Reshaping a nanobody against a bacterial lysozyme inhibitor domain

The surface this nanobody covers is made mostly of beta strands, with a proline in an adjoining loop, and it mixes small polar side chains with exposed aromatic rings. It belongs to a C-type lysozyme inhibitor domain-containing protein from Pseudoalteromonas phenolica. Every structure and every change in binding described here is a computed prediction that no measurement has confirmed.

Target sequence: MKKLALTLALCLVSITSVQAKVVTCEDKIDSITVQPNNDVWIWFEYEDTAKLKANHSRRYELLGRAYIAMANKETVRFKIDNGELRSTKCHDLDTGFSTLIDIVN

Starting nanobody: QVQLQESGGGLVQAGGSLRLSCAASGSSGGFFQMGWYRQAPGKQREFVAISAGGKTKYAGSVKGRFTISRDNAKNTVYLQMNSLEPEDTAVYYCNVLLLVTHYWGQGTQVTVSA

Co-folded model of the target and the binder:
Amino acid sequence: MKKLALTLALCLVSITSVQAKVVTCEDKIDSITVQPNNDVWIWFEYEDTAKLKANHSRRYELLGRAYIAMANKETVRFKIDNGELRSTKCHDLDTGFSTLIDIVN
Amino acid sequence: QVQLQESGGGLVQAGGSLRLSCAASGSSGGFFQMGWYRQAPGKQREFVAISAGGKTKYAGSVKGRFTISRDNAKNTVYLQMNSLEPEDTAVYYCNVLLLVTHYWGQGTQVTVSA
């Protein structure tokens, strides 16, 4: 009887963390521009622009990896937060931007 | 010394149209990125439309209503603003990127009356 109560408690912990805003994408980098607010816009060949925020804790690491990938014409795998549950695509349909979280080797 | 001159602002009724122009001088080369920002009273300056490398980006609030275009021979960028709403009222600033430096115009007022 006591063990059944513990099982129900575990079911209640099951999850509302379905804000899976993180999407993994692949593309080649066409260009990189620094914006007036110091955000970095990464322009892809086919996908919409990913925005590397000025306050990203790994900003300089990711920017360096992006420049190397662009110079080598590599297809990068990258993780974005597109900010909304409206889309799981590699872009934000309202603005045409996504927020860059990570570049995956 | 890059200098930017905006023109085309003014007062217009809601639903109306305006065309902004920005001519860039002081550089013999073209600009990779040219675009428009705006600042409404009490708000931060925000991106409106940018043209870079043959691609364009629009703020969500203006997409489908505004069109950016360029004349690279004249180093001039344009913003065609259709279906204007009172919420589009702002000072509009031209911006160009030369190498790593952004240059700004002085701004042109756009006022959209109900």

Residues are numbered sequentially along each chain, not by an antibody scheme. The starting model covers target Thr33, Gln35, Pro36, Trp41, Trp43 and Phe97, using the framework and all three binding loops, CDR1 to CDR3. Each round mutates the parent, the best binder so far.

Would changing His102 to Tyr improve the binder? This CDR3 histidine hydrogen bonds to the backbone of target Val34 and rests against Gln35 and Pro36. No, the prediction is a setback, and the parent stays. The variant cannot be placed reliably on the target, so any reason is tentative, but tyrosine may be unable to reproduce the histidine's backbone bond.

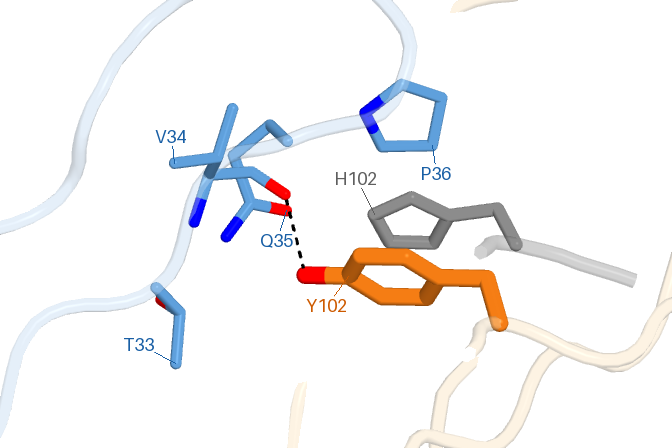
His102 to Tyr near target Val34, Gln35 and Pro36, with the old side chain gray, the new one orange and target residues blue. Here and below, any dashes link polar atoms that lie close in one sampled model; the description keeps to bonds found in a majority of the models.

Do Lys57 to His and Thr101 to Val compromise binding? Lys57 in CDR2 lies against target Trp43 and Phe97 and hydrogen bonds to Thr49 and the Gly96 backbone, while Thr101 in CDR3 has no lasting contact. No, they are a predicted improvement, and both carry forward. His57 stays against Trp43 and bonds to target Ser31. The binder resettles, its Gln33 trading bonds to target Thr33 and Gln35 for one to the Val34 backbone, while its Phe47 reaches Trp43 and Ile50 reaches Thr33. Val101 remains off the target, so histidine's compact polar ring is the likelier cause, though it is not tested alone.

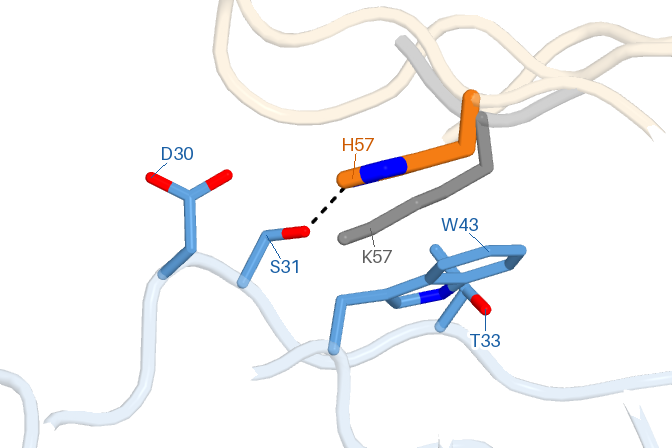
Lys57 to His near target Asp30, Ser31 and Trp43, with the old binder laid onto the new pose.

Do Gln33 to Asp and His57 to Val make a weaker binder? Gln33 in CDR1 bonds to the target's Val34 backbone, and His57 engages Ser31 and Trp43. Yes, far weaker by prediction, and both are dropped. No dependable binding arrangement emerges. Aspartate is shorter than glutamine and normally cannot donate a hydrogen bond, and valine's side chain forms none, so either could be responsible.

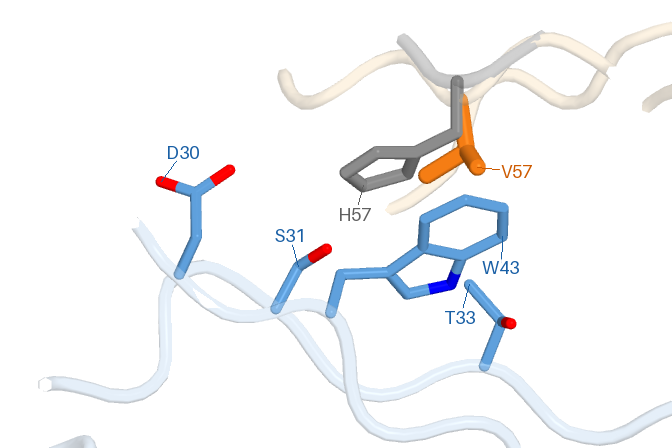
His57 to Val near target Ser31 and Trp43, with the variant laid onto the parent's pose.

What, follows from Tyr58 to Asp, at a CDR2 residue that only grazes target Trp43? Decline, and the predicted loss is large, so the parent stays. Asp58 sits clear of the target and the binder moves, with Gln33 returning to its original partners and Phe47 and Ile50 losing their recent contacts. The tyrosine may support the binder's own shape in a way a small charged residue cannot.

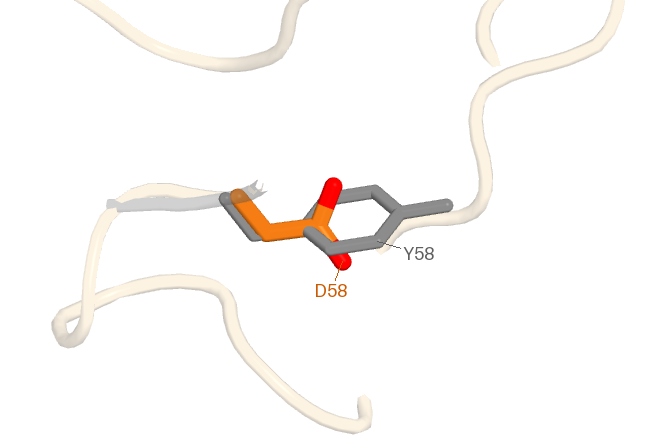
Tyr58 to Asp, with no target residue close enough to be drawn.

Would Phe32 to Met with Tyr58 to Arg improve on the parent? Phe32 in CDR1 brushes target Ile32, as Tyr58 does Trp43. No, the pair is a large predicted setback and is discarded. Met32 keeps the faint contact, Arg58 has no stable partner, and the binder slips much as in the previous round. Opposite charges at position 58 giving similar results suggests that the missing ring matters, although Met32 may contribute.

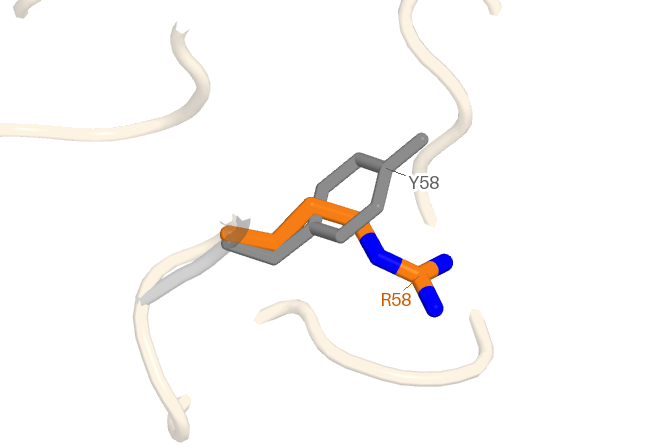
Tyr58 to Arg, with no target residue near enough to appear.

Does Ala52 to Val, at a CDR2 position just within reach of target Thr33, compromise binding? No, it is a predicted improvement, and Val52 joins the parent. The valine sits firmly against Thr33, and binder His57 now also presses against Ser31. Its two extra methyl groups probably fill a small gap beside the threonine, and here the credit belongs to a single mutation.

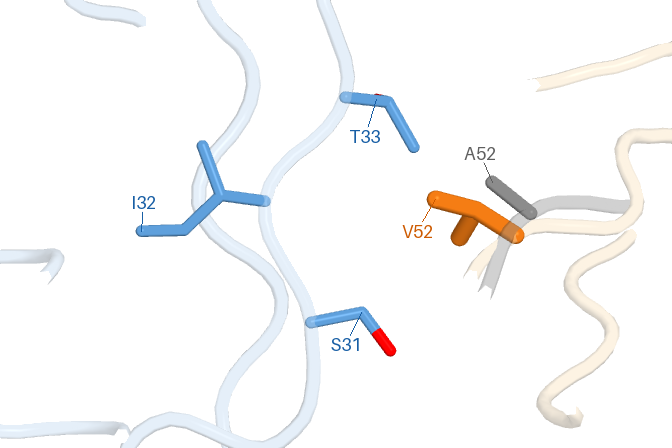
Ala52 to Val beside target Ser31, Ile32 and Thr33.

Do Tyr58 to Leu and Leu97 to Ile weaken the binder? Tyr58 now has no regular target contact, and Leu97 in CDR3 leans on target Val34. Yes, predicted binding is weaker, and neither is kept. Leu58 stays off the target and Ile97 still meets Val34. Binder Lys55 gains contact with Ser31, but His102 loses its bond to the Val34 backbone. Either the lost ring or isoleucine's different branching could be the cause.

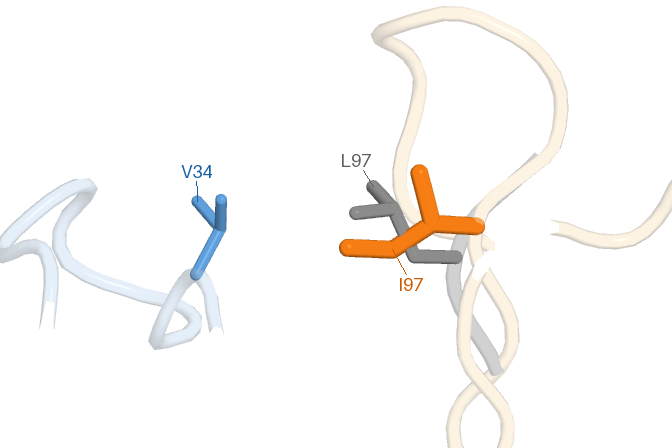
Leu97 to Ile beside target Val34.

What is the consequence of Phe32 to Leu with Leu97 to Phe, given that Phe32 is now out of contact and Leu97 meets target Val34? Essentially none is predicted, so the parent stays. Leu32 also finds no partner, and the new Phe97 takes over the Val34 contact. That spot seems to accept a larger hydrophobic group without rewarding it.

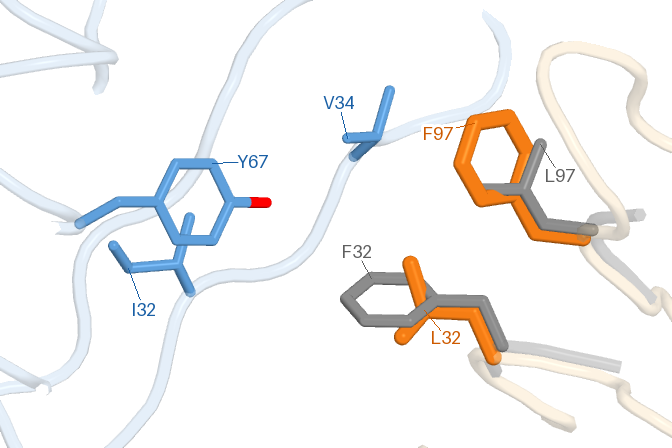
Leu97 to Phe and Phe32 to Leu near target Ile32, Val34 and Tyr67.

Would Phe32 to Tyr alone, at that same unengaged position, improve the binder? No, it is a lateral change in the prediction and is not kept. Tyr32 just skims target Met70, probably too lightly to matter.

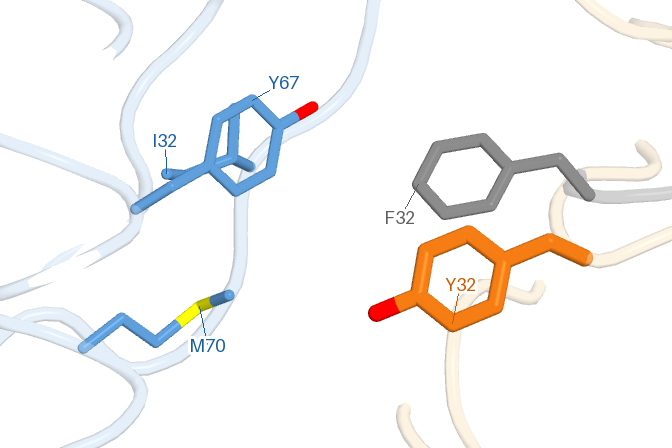
Phe32 to Tyr near target Ile32, Tyr67 and Met70.

Does Phe32 to Tyr compromise binding when paired with Asn95 to Pro? Phe32 has no settled partner, and Asn95, at the base of CDR3, grazes target Pro36. No, predicted binding matches the parent's, and the parent stays. Tyr32 bonds to the target's Ile32 backbone, while Pro95 makes no lasting contact. Binder His102 gains contact with Val34 but loses a bond to the Gln35 backbone, so gains and losses may cancel.

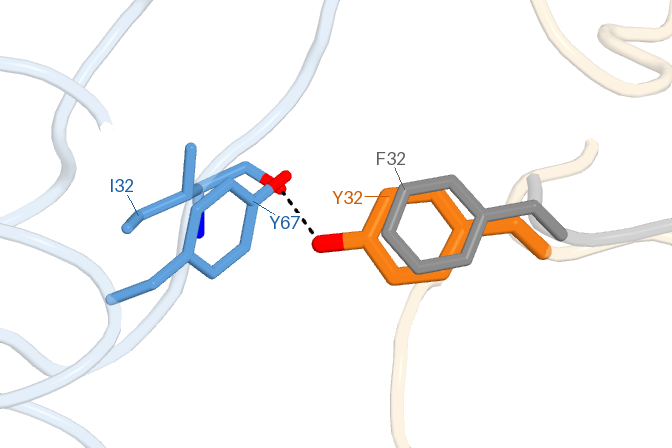
Phe32 to Tyr near target Ile32 and Tyr67.

Do Asn95 to Pro and His102 to Trp make a weaker binder? Asn95 skims target Pro36, while His102 bonds to the backbone of Val34 and Gln35 and lies against Gln35 and Pro36. No, a stronger one is predicted, and both carry forward. Trp102 spreads across Val34, Gln35 and Pro36 and hydrogen bonds to target Asn38. Pro95 only brushes Pro36, and binder Gln33 closes against Val34. The broad indole and its NH donor plausibly supply a fit that tyrosine did not. Pro95 brought no gain in the previous round, but it may help tryptophan here, so the credit stays with the pair.

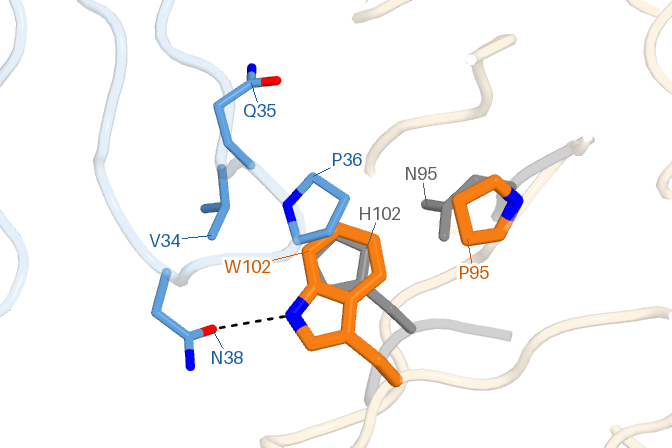
His102 to Trp and Asn95 to Pro near target Val34, Gln35, Pro36 and Asn38.

What comes of His57 to Val with Leu97 to Tyr? His57 now bonds to target Asp30 and Ser31 and touches Trp43, and Leu97 meets Val34. Decline, a steep one by prediction, and the parent stays. Tyr97 keeps the Val34 contact, but Val57 loses the polar links and lies against target Trp43 and Phe97 as the binder shifts. Since a ring at binder position 97 was tolerated earlier, losing histidine is the likelier cause, though tyrosine's hydroxyl is not cleared.

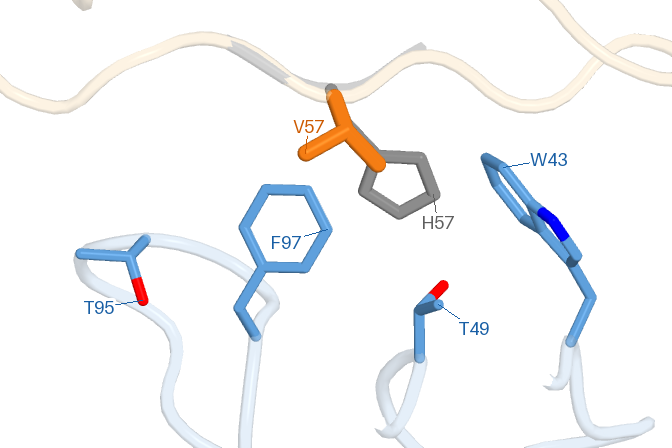
His57 to Val near target Trp43, Thr49 and Phe97, with the old binder laid onto the new pose.

Would Ile50 to Phe, at a CDR2 residue resting on target Thr33, be an improvement? No, it is a large predicted setback and is dropped. Phe50 reaches both Thr33 and Trp41, but the binder moves, pulling its Gln33 off Val34 and its Phe47 off Trp43. The ring is probably too bulky for the parent's arrangement, and its added contact does not repay the disturbance.

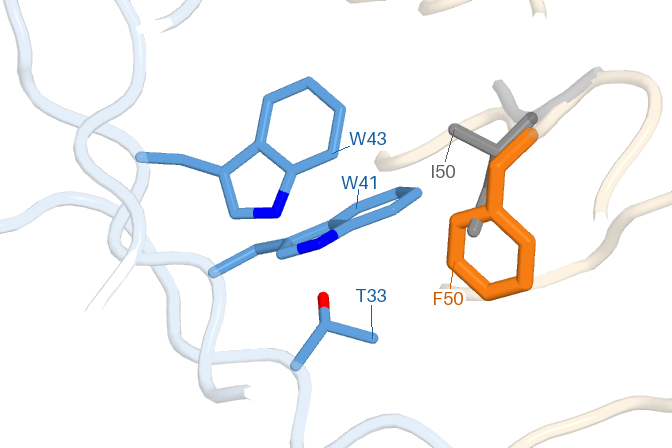
Ile50 to Phe near target Thr33, Trp41 and Trp43, with the old binder laid onto the new pose.

Do Phe32 to Tyr and Val100 to Leu compromise binding? In this parent Phe32 lies against Tyr67, on a target helix, while Val100 in CDR3 has no regular contact. No, the variant is predicted to match the parent, which stays. Tyr32 bonds to the target's Ile32 backbone instead, apparently an even trade, and Leu100 remains unengaged.

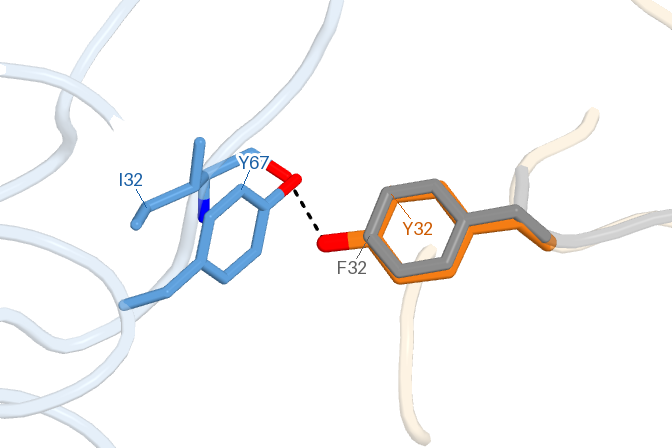
Phe32 to Tyr beside target Ile32 and Tyr67.

Do Ser28 to Thr and Phe32 to Tyr weaken the binder? Ser28 in CDR1 is off the target, and Phe32 touches Tyr67. No, predicted binding is about unchanged, and neither is kept. Tyr32 makes the same backbone bond to target Ile32, and Thr28's added methyl finds nothing to contact.

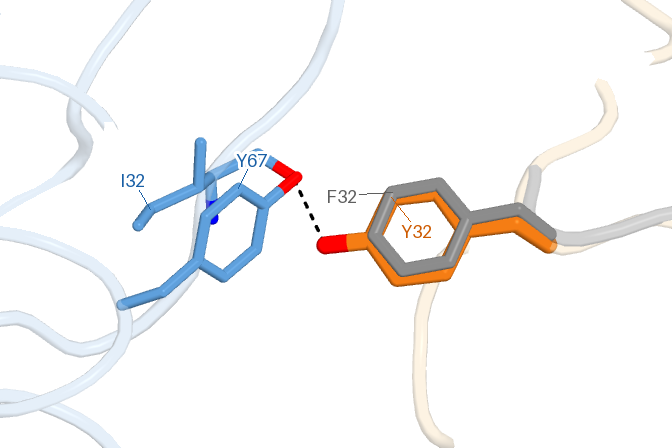
Phe32 to Tyr with target Ile32 and Tyr67.

What is the effect of Phe32 to Tyr with Thr56 to Ala, when Phe32 meets target Tyr67 and Thr56 in CDR2 has no firm partner? Next to none is predicted, and the parent stays. Tyr32 again bonds to the target's Ile32 backbone, and Ala56 is out of contact, suggesting that the threonine side chain contributes little.

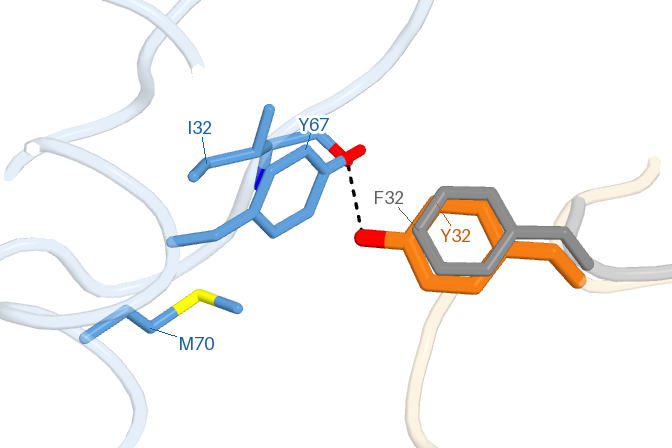
Phe32 to Tyr among target Ile32, Tyr67 and Met70.

Would Gln33 to Val with Pro95 to Trp improve the binder? Gln33 lies against target Thr33 and Val34 and bonds to the Val34 backbone, while Pro95 brushes Pro36. No, the prediction is a severe setback, and both are dropped. The model finds no convincing placement. Valine cannot make glutamine's bond, and tryptophan may crowd the base of CDR3, but the two effects cannot be separated.

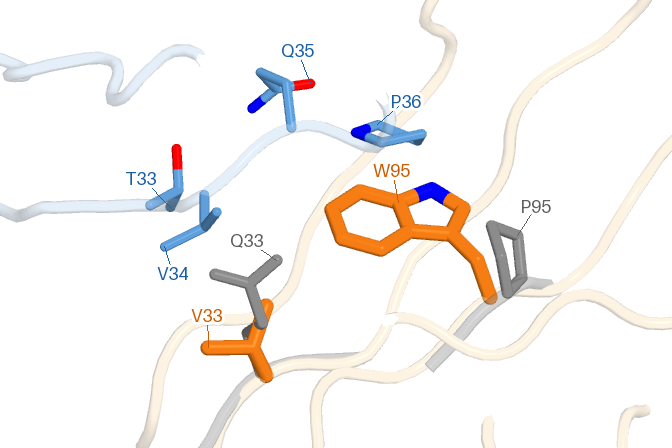
Gln33 to Val and Pro95 to Trp near target Thr33, Val34, Gln35 and Pro36, with the variant laid onto the parent's pose.

Do Gly29 to Ser and Phe32 to Tyr compromise binding? Gly29 in CDR1 is clear of the target, and Phe32 rests on Tyr67. No, predicted binding matches the parent's, so the parent stays. Ser29 gains no partner, and Tyr32's bond to the target's Ile32 backbone again seems only to replace the ring contact.

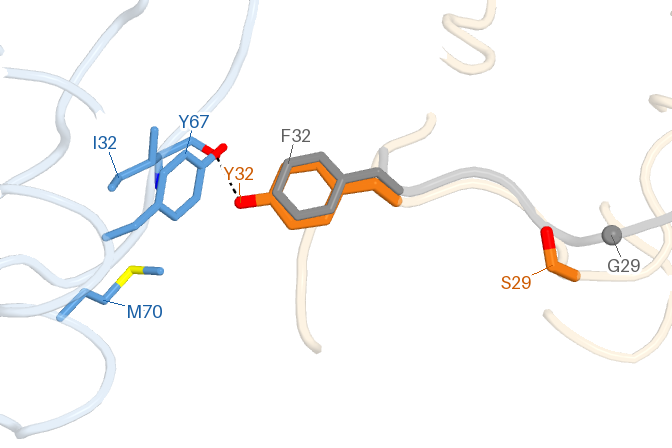
Phe32 to Tyr and Gly29 to Ser near target Ile32, Tyr67 and Met70.

Do Phe32 to Leu and Pro95 to Val make a weaker binder? Phe32 meets target Tyr67, and Pro95 skims Pro36. Yes, much weaker by prediction, and neither is kept. Both new residues sit off the target, binder Leu97 leaves Val34, and Trp102 loses its bond to Asn38. Valine may alter how CDR3 is presented. Leu32 was tolerated earlier, but Phe32 had no Tyr67 contact to lose then, so both could matter.

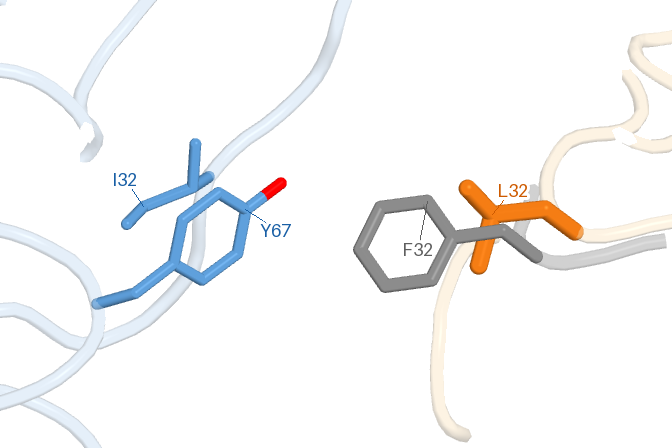
Phe32 to Leu near target Ile32 and Tyr67.

The best design overall comes from round 11 and carries Ala52 to Val, Lys57 to His, Asn95 to Pro, Thr101 to Val and His102 to Trp. It is predicted to bind far better than the start, with a confidently modelled interface.

Final nanobody: QVQLQESGGGLVQAGGSLRLSCAASGSSGGFFQMGWYRQAPGKQREFVAISVGGKTHYAGSVKGRFTISRDNAKNTVYLQMNSLEPEDTAVYYCPVLLLVVWYWGQGTQVTVSA

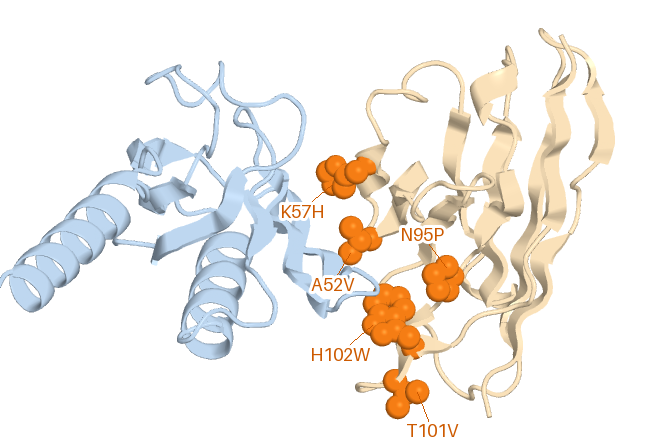
The whole final complex, with the target pale blue, the binder pale orange and side chains that differ from the start as orange spheres.

The predictions favor close coverage of the target from Asp30 to Asn38, together with Trp41 and Trp43. Around target Thr33 they favor modest branched hydrophobic groups, the binder's Ile50 and Val52. Along target Val34 to Asn38 they favor the hydrogen bonding of Gln33, a hydrophobic residue such as Leu97, and the broad ring of Trp102 accompanied by Pro95. His57 suits the place where polar Asp30 and Ser31 meet Trp43, with binder Lys55 forming a salt bridge to Asp30. In the framework, never mutated here, Phe47 covers both target tryptophans, Tyr37 bonds to Gln35, and Tyr37 and Trp104 meet Pro36.

On the binder, the predictions argue against Phe50, against Tyr102, and against replacing Tyr58 despite its lack of direct contact. With less certainty, since these mutations came in pairs, they disfavor removing the polar side chains of Gln33 or His57 and placing valine or tryptophan at 95. Phenylalanine and tyrosine serve about equally at 32, and the small changes tried at 28, 29, 56 and 100 bring no predicted gain.